The target is an X8 domain-containing protein from Brassicaceae: MAKTHICLSLIILLYIISEGSFMRVNAQGQKEWCVAKPSSSTEELFNNLNYACSIIDCQIISKGGACYSLDNLYNLASVAMNLYYQAAGRHYWNCNFGGSGLIAITDPSYGNCIYEFRK

The starting design is a 91-residue minibinder: SAYRDLAMLMEIMLELIEYAKDTPGKRREFQSAVRSLIPWARQMGRLYRDDEEIRRAIRRFLRRLLARAEESGDEELAGDREAIRELIGEV

Computed backbone of the complex, before any changes:
């Protein structure tokens, strides 16, 4: 039972406590959004946009909507992915999108395009 | 409603397709969009096979998609154009 085992156990326990505390804080008040990973391919972005908008109301990214941008597929897909994520209850798997989704804790809104958050 | 949401999505997709088709440097995005929409439209046709109004909307969408692919003159999409024609007859 060397010092190495005790130190490693304490490090692991601190990691678990930190992750648990972070998760509890996030569940209680931390805002989270879903966006596409910066590395997402054009094909992934289209697939994610299609999937999300087949399920939720995508009026905000349609013509006349505040998030309408034909030259920014990344943003269009991310807004749609987030609408789905918020509607589905913000579980981590609701942002997976085949591995192309990323949970953001910083509000990704810009200009008049406000990303939804449901309490 | 499913019809309203689907119609809105199809309009967005056609607008993206038209923008990419007419924008220098966006040929790969145009190709990707056309290719991605074929299996999507097939899946929607299967999901809503009992809804004649939605099926008509999907066929109209596919004809407009085909028109854009034809207008592009992109020879790399020749197989995709044929797949769209076949799908119109299946939906």
């Amino acid at each position: 039972m060397a010092k190495t085992h005790i130190c490693l156990s304490l490090i692991i326990l601190l990691y678990i406590i930190s992750e648990g505390s972070f998760m509890r804080v996030n569940a209680q008040g931390q805002k989270e959004w879903c966006v596409a990973k910066p590395s997402s391919s054009t094909e992934e972005l289209f697939n994610n946009l299609n999937y999300a908008c087949s399920i939720i109301d995508c009026q905000i990214i349609s013509k006349g909507g505040a998030c309408y941008s034909l030259d920014n597929l990344y943003n269009l897909a991310s807004v749609a992915m987030n609408l789905y994520y918020q509607a589905a209850g913000r579980h981590y798997w609701n942002c997976n999108f085949g591995g192309s989704g990323l949970i953001a804790i910083t509000d990704p809104s810009y200009g008049n395009c406000i990303y939804e958050f449901r309490k | 409603s499913a019809y309203r949401d689907l119609a809105m999505l199809m309009e967005i997709m056609l607008e993206l397709i038209e923008y990419a088709k007419d924008t220098p440097g966006k040929r790969r995005e145009f190709q990707s969009a056309v290719r991605s929409l074929i299996p999507w439209a097939r899946q929607m046709g299967r999901l809503y096979r009992d809804d004649e109004e939605i099926r008509r909307a999907i066929r109209r969408f596919l004809r407009r998609l085909l028109a854009r692919a034809e207008e592009s003159g992109d020879e790399e999409l020749a197989g995709d154009r044929e797949a769209i024609r076949e799908l119109i007859g299946e939906v």

The site spans helices and loops of the target. Hydrophobic side chains, including Phe46, Ile61, Leu70 and Leu76, lie among polar ones such as Thr42, Asn50, Ser54 and Asp57. The binder faces them with its first two helices.

All structures and binding outcomes here come from computation rather than measurement. Each round makes one change to the parent, the best binder design so far.

## Round 1: Arg68→Ile

Binder Arg68, in helix 3, has no stable contact with the target. Binding under Arg68→Ile is predicted to be impaired, so the parent stays. The variant has no reliable bound pose, and contacts do not explain the loss.

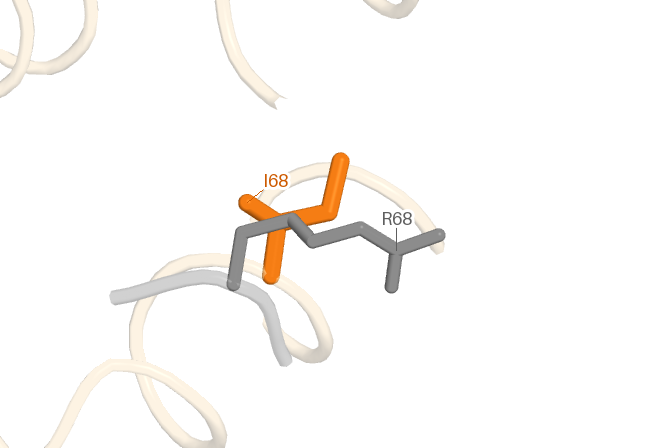
Arg68→Ile, with the old side chain gray and the new one orange; target residues, blue in other close-ups, are too distant to be drawn. Only one of the repeated predictions is pictured each time, with dashes for its possible hydrogen bonds; the discussion ignores those that don't recur across predictions.

## Round 2: Met13→Ile

Met13, in binder helix 1, rests against target Phe46 and Leu49. The Met13→Ile variant is predicted to bind less tightly than the parent and is dropped. Its placement is uncertain, but a shorter, branched side chain may follow this hydrophobic surface less well than flexible methionine.

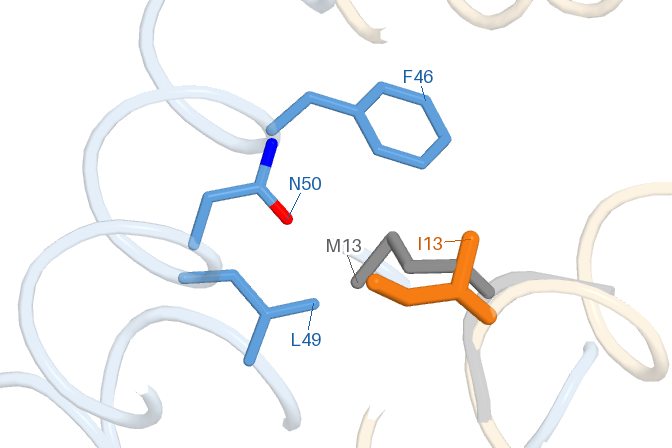
Met13→Ile laid onto the parent's pose, with target Phe46, Leu49 and Asn50.

## Round 3: Asp22→Asn

Asp22, also in helix 1, makes no lasting contact with the target. In this model, Asp22→Asn appears to leave the binder worse at binding, so aspartate stays. The change removes a negative charge, but there is no dependable pose to show why that matters.

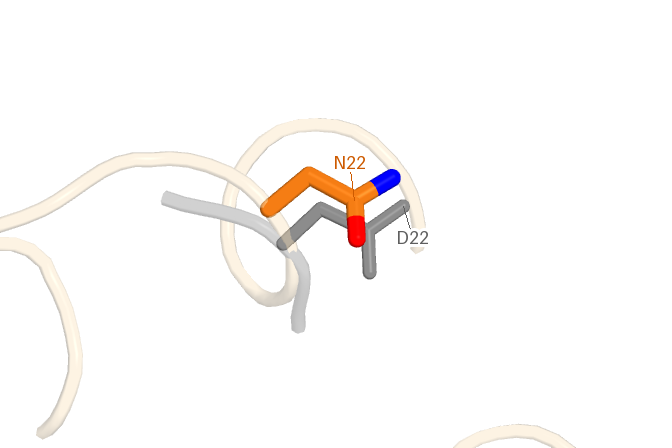
Asp22→Asn, with no target residue near enough to draw.

## Round 4: Ser36→Tyr

Ser36, in binder helix 2, grazes target Glu43, Phe46 and Asn47. Ser36→Tyr produces weaker predicted binding and is set aside. No clear binding arrangement emerges, perhaps because an aromatic ring needs more room than this position offers.

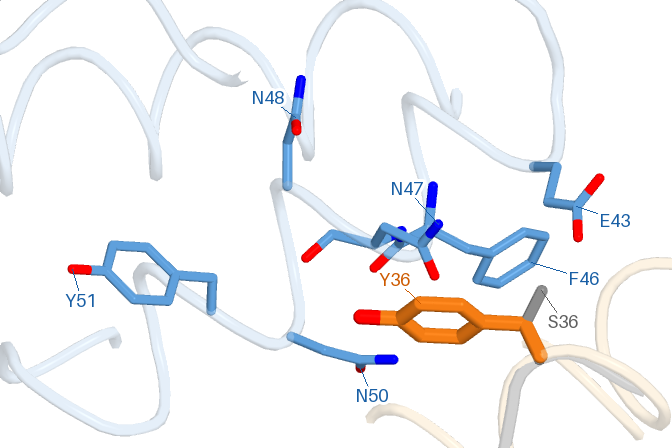
Ser36→Tyr laid onto the parent's pose, with target residues including Glu43, Phe46, Asn47 and Asn50.

## Round 5: Ile12→Lys

Ile12, in binder helix 1, sits against target Ile61 and Ser62. According to the prediction, the Ile12→Lys variant binds worse than the parent, which is retained. Lysine's contacts cannot be assigned reliably, though burying a charge beside target Ile61 would plausibly be costly.

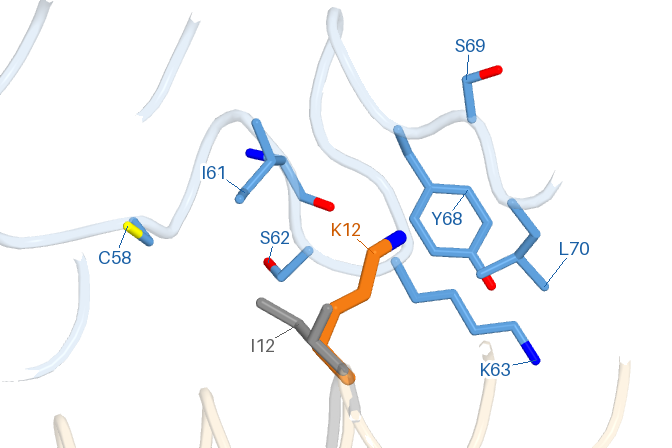
Ile12→Lys laid onto the parent's pose, with target residues including Ile61, Ser62 and Lys63.

## Round 6: Tyr19→Asn

Tyr19, further along binder helix 1, lies against Leu70 and Asp71 in a target loop. Modelled binding is impaired under Tyr19→Asn, and tyrosine stays. The pose is unresolved, but a polar amide may be a poor neighbor for the target's leucine.

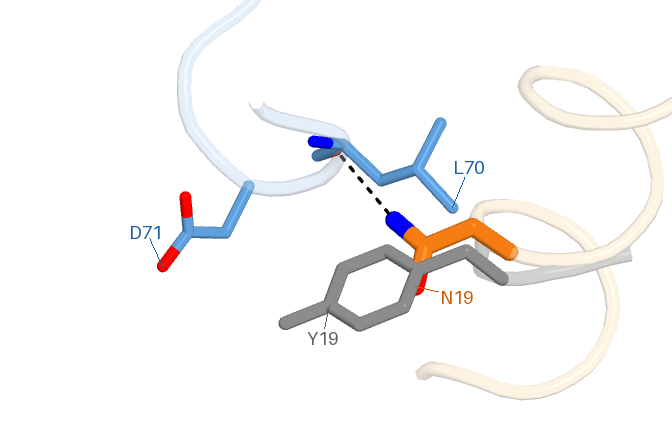
Tyr19→Asn beside target Leu70 and Asp71.

## Round 7: Glu15→Val

Glu15, in binder helix 1, hydrogen-bonds to target Tyr68 and touches Leu70. The Glu15→Val variant is expected to bind less tightly than the parent and is not kept. It cannot be placed with confidence. Valine's side chain cannot form the hydrogen bond, which may account for the loss.

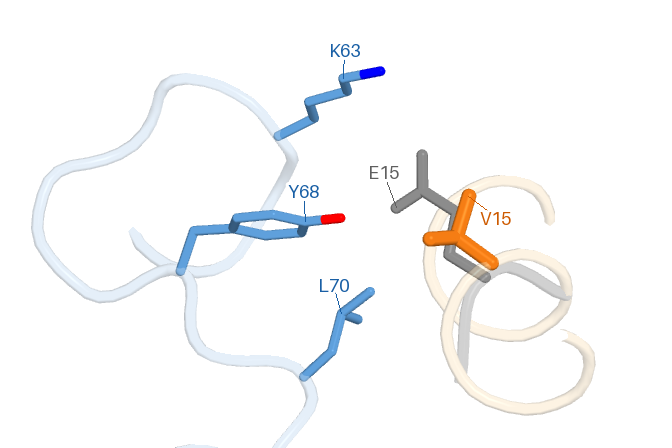
Glu15→Val laid onto the parent's pose, with target Lys63, Tyr68 and Leu70.

## Round 8: Glu29→Ser

Glu29, in binder helix 2, leans on target Thr42. In this model, Glu29→Ser appears to make the design a worse binder, so glutamate remains. No trustworthy pose results; serine may simply be too short to reach the target.

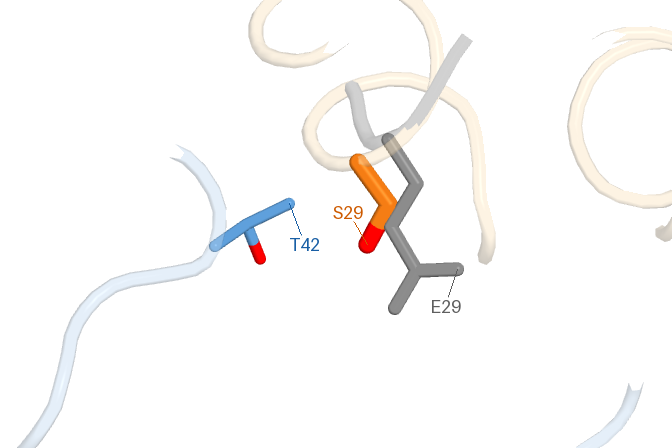
Glu29→Ser beside target Thr42.

## Round 9: Leu9→Phe

Leu9, in binder helix 1, fits against target Asn50 and Cys53. What Leu9→Phe produces is weaker predicted binding, and the parent stands. The new contacts are uncertain, but a rigid ring could crowd the target helix.

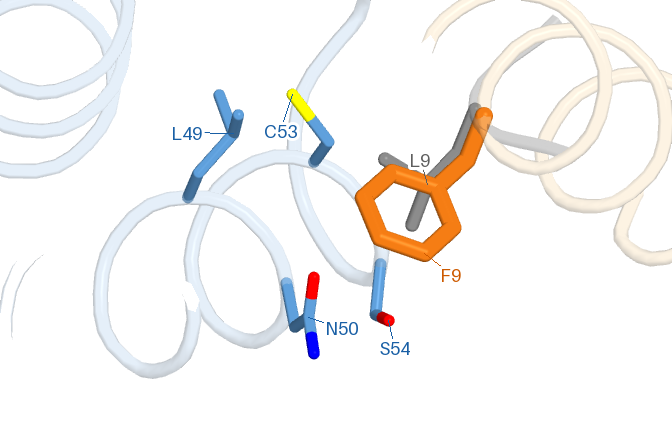
Leu9→Phe with target Leu49, Asn50, Cys53 and Ser54.

## Round 10: Met8→Tyr

Met8, in binder helix 1, lies across target Cys58, Gln59 and Ser62. The prediction has the Met8→Tyr variant binding worse than the parent, so it is discarded. It finds no well-defined placement, possibly because tyrosine cannot bend to this surface as methionine does.

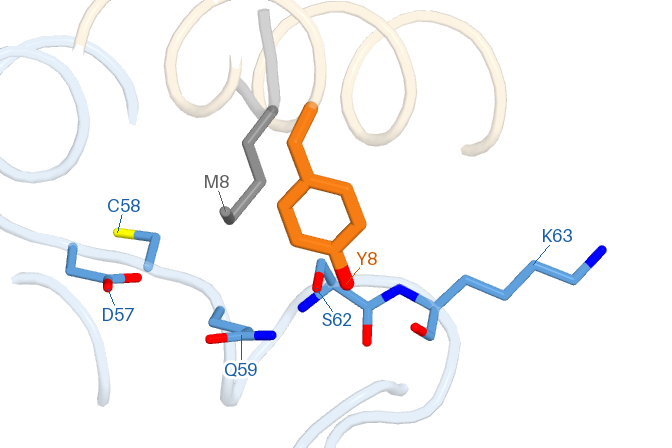
Met8→Tyr laid onto the parent's pose, with target residues including Cys58, Gln59 and Ser62.

## Round 11: Tyr19→Trp

Binder Tyr19, the partner of target Leu70 and Asp71, is now exchanged for a larger aromatic residue. Predicted binding is impaired under Tyr19→Trp, leaving the starting design as parent. The pose is again unreliable, and the larger ring system may be hard to fit beside the loop.

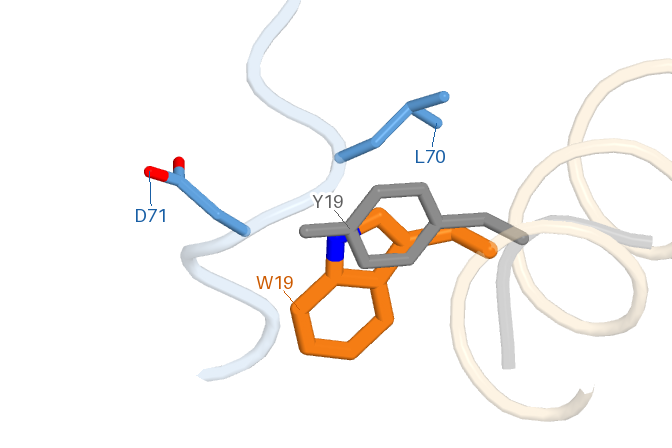
Tyr19→Trp beside target Leu70 and Asp71.

## Round 12: Leu37→Ser

Leu37, in binder helix 2, only brushes target Asn50. The Leu37→Ser variant is predicted to bind far more tightly than the parent and takes its place.

Ser37 has no steady target contact of its own, but the interface shifts elsewhere. Binder Leu6 now meets target Ser54, binder Glu29 reaches target Leu73, and binder Ser32 touches target Phe46, while binder Met13 loses target Leu49. One interpretation is that removing leucine's bulk lets the two helices settle more favorably on the target. A position can matter through its effect on the rest of the interface.

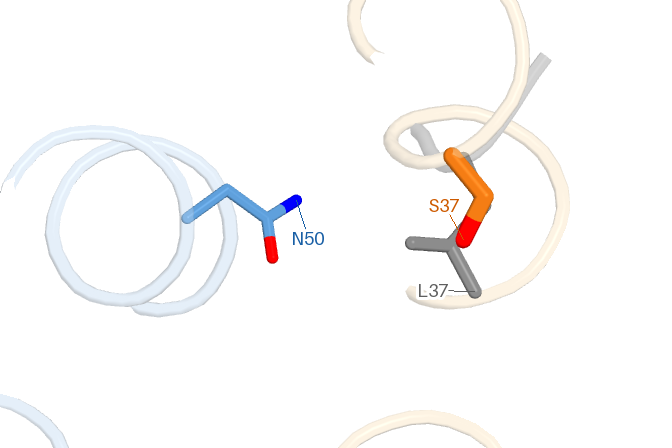
Leu37→Ser near target Asn50.

## Round 13: Ser32→Tyr

In the new parent, Ser32 of helix 2 hydrogen-bonds to target Thr42 and nestles against both Thr42 and Phe46. In this model, Ser32→Tyr appears to leave the binder far worse at binding, so serine stays.

Tyrosine only skims target Thr42, Glu43 and Phe46, and the hydrogen bond is gone. Binder Glu15 and Glu29 also lose their packing against target Tyr68 and Leu73, respectively, and binder Ser36 loses a hydrogen bond to target Asn47. Losses this widespread suggest that the rigid ring disturbs how the whole binder sits.

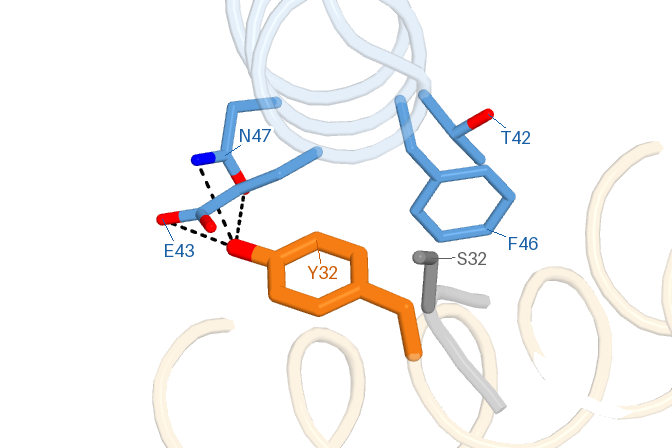
Ser32→Tyr with target Thr42, Glu43, Phe46 and Asn47.

## Round 14: Asp5→Arg

Asp5, early in binder helix 1, lies close to target Asp57, which is also negatively charged. Asp5→Arg produces tighter predicted binding and is carried forward alongside Ser37.

Arg5 hydrogen-bonds to the backbone of target Ser54 and Ile55 and lies along Ile55 and Ile56. Some contacts lapse: binder Leu9 with target Ser54, binder Met13 with target Asn50, and the hydrogen bond from binder Ser36 to target Asn47. Relief of charge repulsion, together with arginine's long reach to the backbone, probably outweighs them.

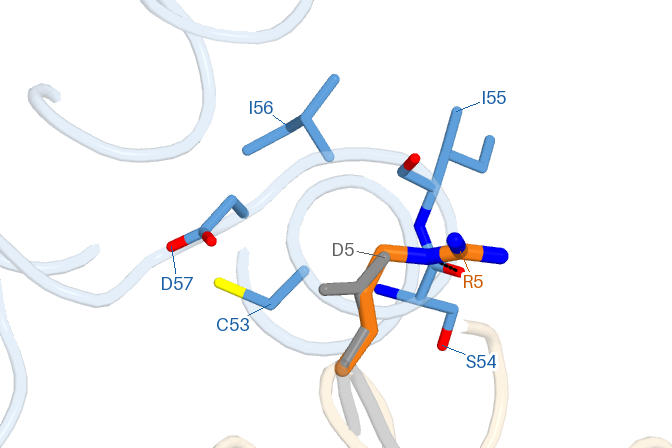
Asp5→Arg with target Cys53, Ser54, Ile55, Ile56 and Asp57.

## Round 15: Ser32→Met

Binder Ser32 still hydrogen-bonds to target Thr42 and contacts Phe46. According to the prediction, the Ser32→Met variant binds about as well as the parent, which stays in place.

Methionine gives up the hydrogen bond but spreads over target Thr42, Glu43 and Phe46, and binder Glu15 gains contact with target Lys63. Packing may compensate for the lost bond, with a flexible chain fitting where tyrosine's ring apparently does not.

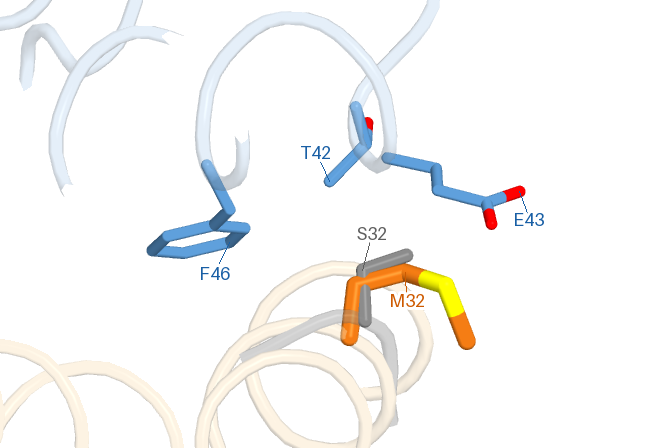
Ser32→Met with target Thr42, Glu43 and Phe46.

## Round 16: Ser36→Thr

In this parent, binder Ser36 makes only glancing contact with target Phe46, Asn47 and Asn50. Predicted binding is roughly preserved under Ser36→Thr, and the change is not adopted. Threonine settles against target Glu43 and Phe46. There seems to be room for an extra methyl group, although the closer contact brings no clear benefit.

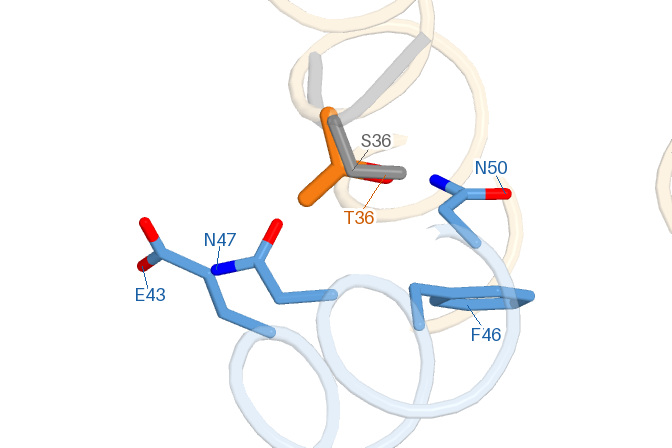
Ser36→Thr with target Glu43, Phe46, Asn47 and Asn50.

## Round 17: Tyr19→Ala

Binder Tyr19 continues to cover target Leu70 and Asp71. The Tyr19→Ala variant is computed to bind about as tightly as the parent, so tyrosine is kept.

Alanine retains only the contact with target Leu70, suggesting that a small nonpolar surface is enough here. Asparagine and tryptophan fare worse in the starting design, but this later parent may also be more forgiving, so the difference cannot be assigned to the side chains alone.

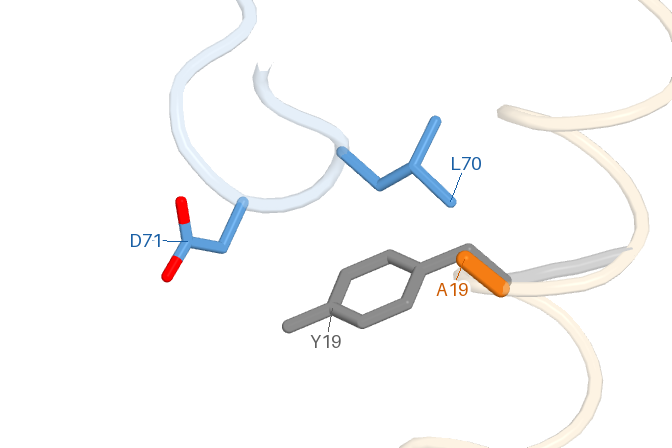
Tyr19→Ala beside target Leu70 and Asp71.

## Round 18: Ala33→Val

Ala33, in binder helix 2, sits against target Phe46. In this model, Ala33→Val appears to leave the binder no better or worse at binding, and alanine stays.

Valine keeps that contact. Binder Leu9, Met13 and Leu16 gain target Ser54, Asn50 and Leu73, respectively, while binder Glu29 loses target Phe46 and Leu73 and binder Ser32 loses target Phe46. The gains and losses plausibly cancel.

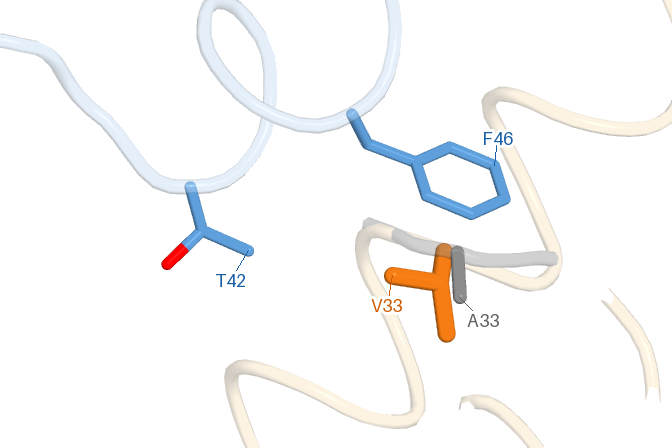
Ala33→Val with target Thr42 and Phe46.

## Round 19: Leu9→Val

Binder Leu9 still rests on target Asn50 and Cys53. The prediction has the Leu9→Val variant binding much like the parent, which is retained.

Valine keeps both partners. Binder Arg5, Ile12 and Met13 pick up target Ser54, Leu49 and Asn50, respectively, while binder Met8 loses target Ser62. The interface seems able to adjust around a smaller aliphatic residue.

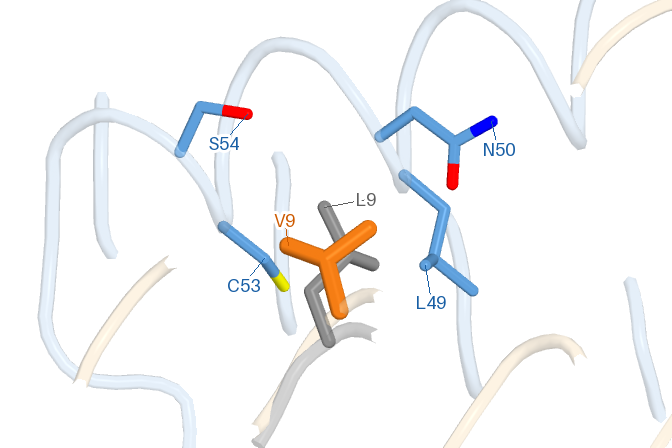
Leu9→Val with target Leu49, Asn50, Cys53 and Ser54.

## What the predictions favor

The best design of the series carries Asp5→Arg/Leu37→Ser: SAYRRLAMLMEIMLELIEYAKDTPGKRREFQSAVRSSIPWARQMGRLYRDDEEIRRAIRRFLRRLLARAEESGDEELAGDREAIRELIGEV

Its interface is confidently modelled, and its predicted binding is far better than that of the starting design.

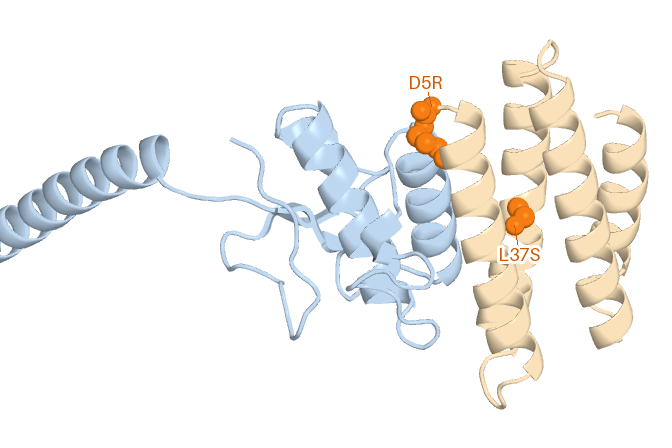
The final complex, with the target pale blue, the binder pale orange, and binder Arg5 and Ser37 as orange spheres.

The predictions favor a nonpolar face on binder helix 1, where Met8, Leu9, Ile12, Met13 and Leu16 cover a target surface that includes Phe46, Cys53, Cys58, Ile61, Leu70 and Leu76. Hydrogen bonds flank this face. Binder position 5 favors arginine, which reaches the backbone of target Ser54 and Ile55, over aspartate beside target Asp57. Binder Glu15 bonds to target Tyr68.

On helix 2, binder Glu29, Ser32 and Ala33 gather around target Phe46, while binder Trp40, never varied, meets target Asn50 and Ser54. Small or flexible side chains suit the middle of this helix, and serine is strongly favored over leucine at position 37. In the best design, valine at 9 or 33, alanine at 19, methionine at 32 and threonine at 36 are each tolerated without clear gain.

The predictions argue against aromatic rings at binder positions 8, 9, 36 and especially 32, and against lysine at 12, isoleucine at 13, valine at 15, asparagine or tryptophan at 19, and serine at 29. Except for position 32, these cautions come from the starting design, where even changes away from the interface weaken predicted binding, so they may apply less strictly to a better-seated binder.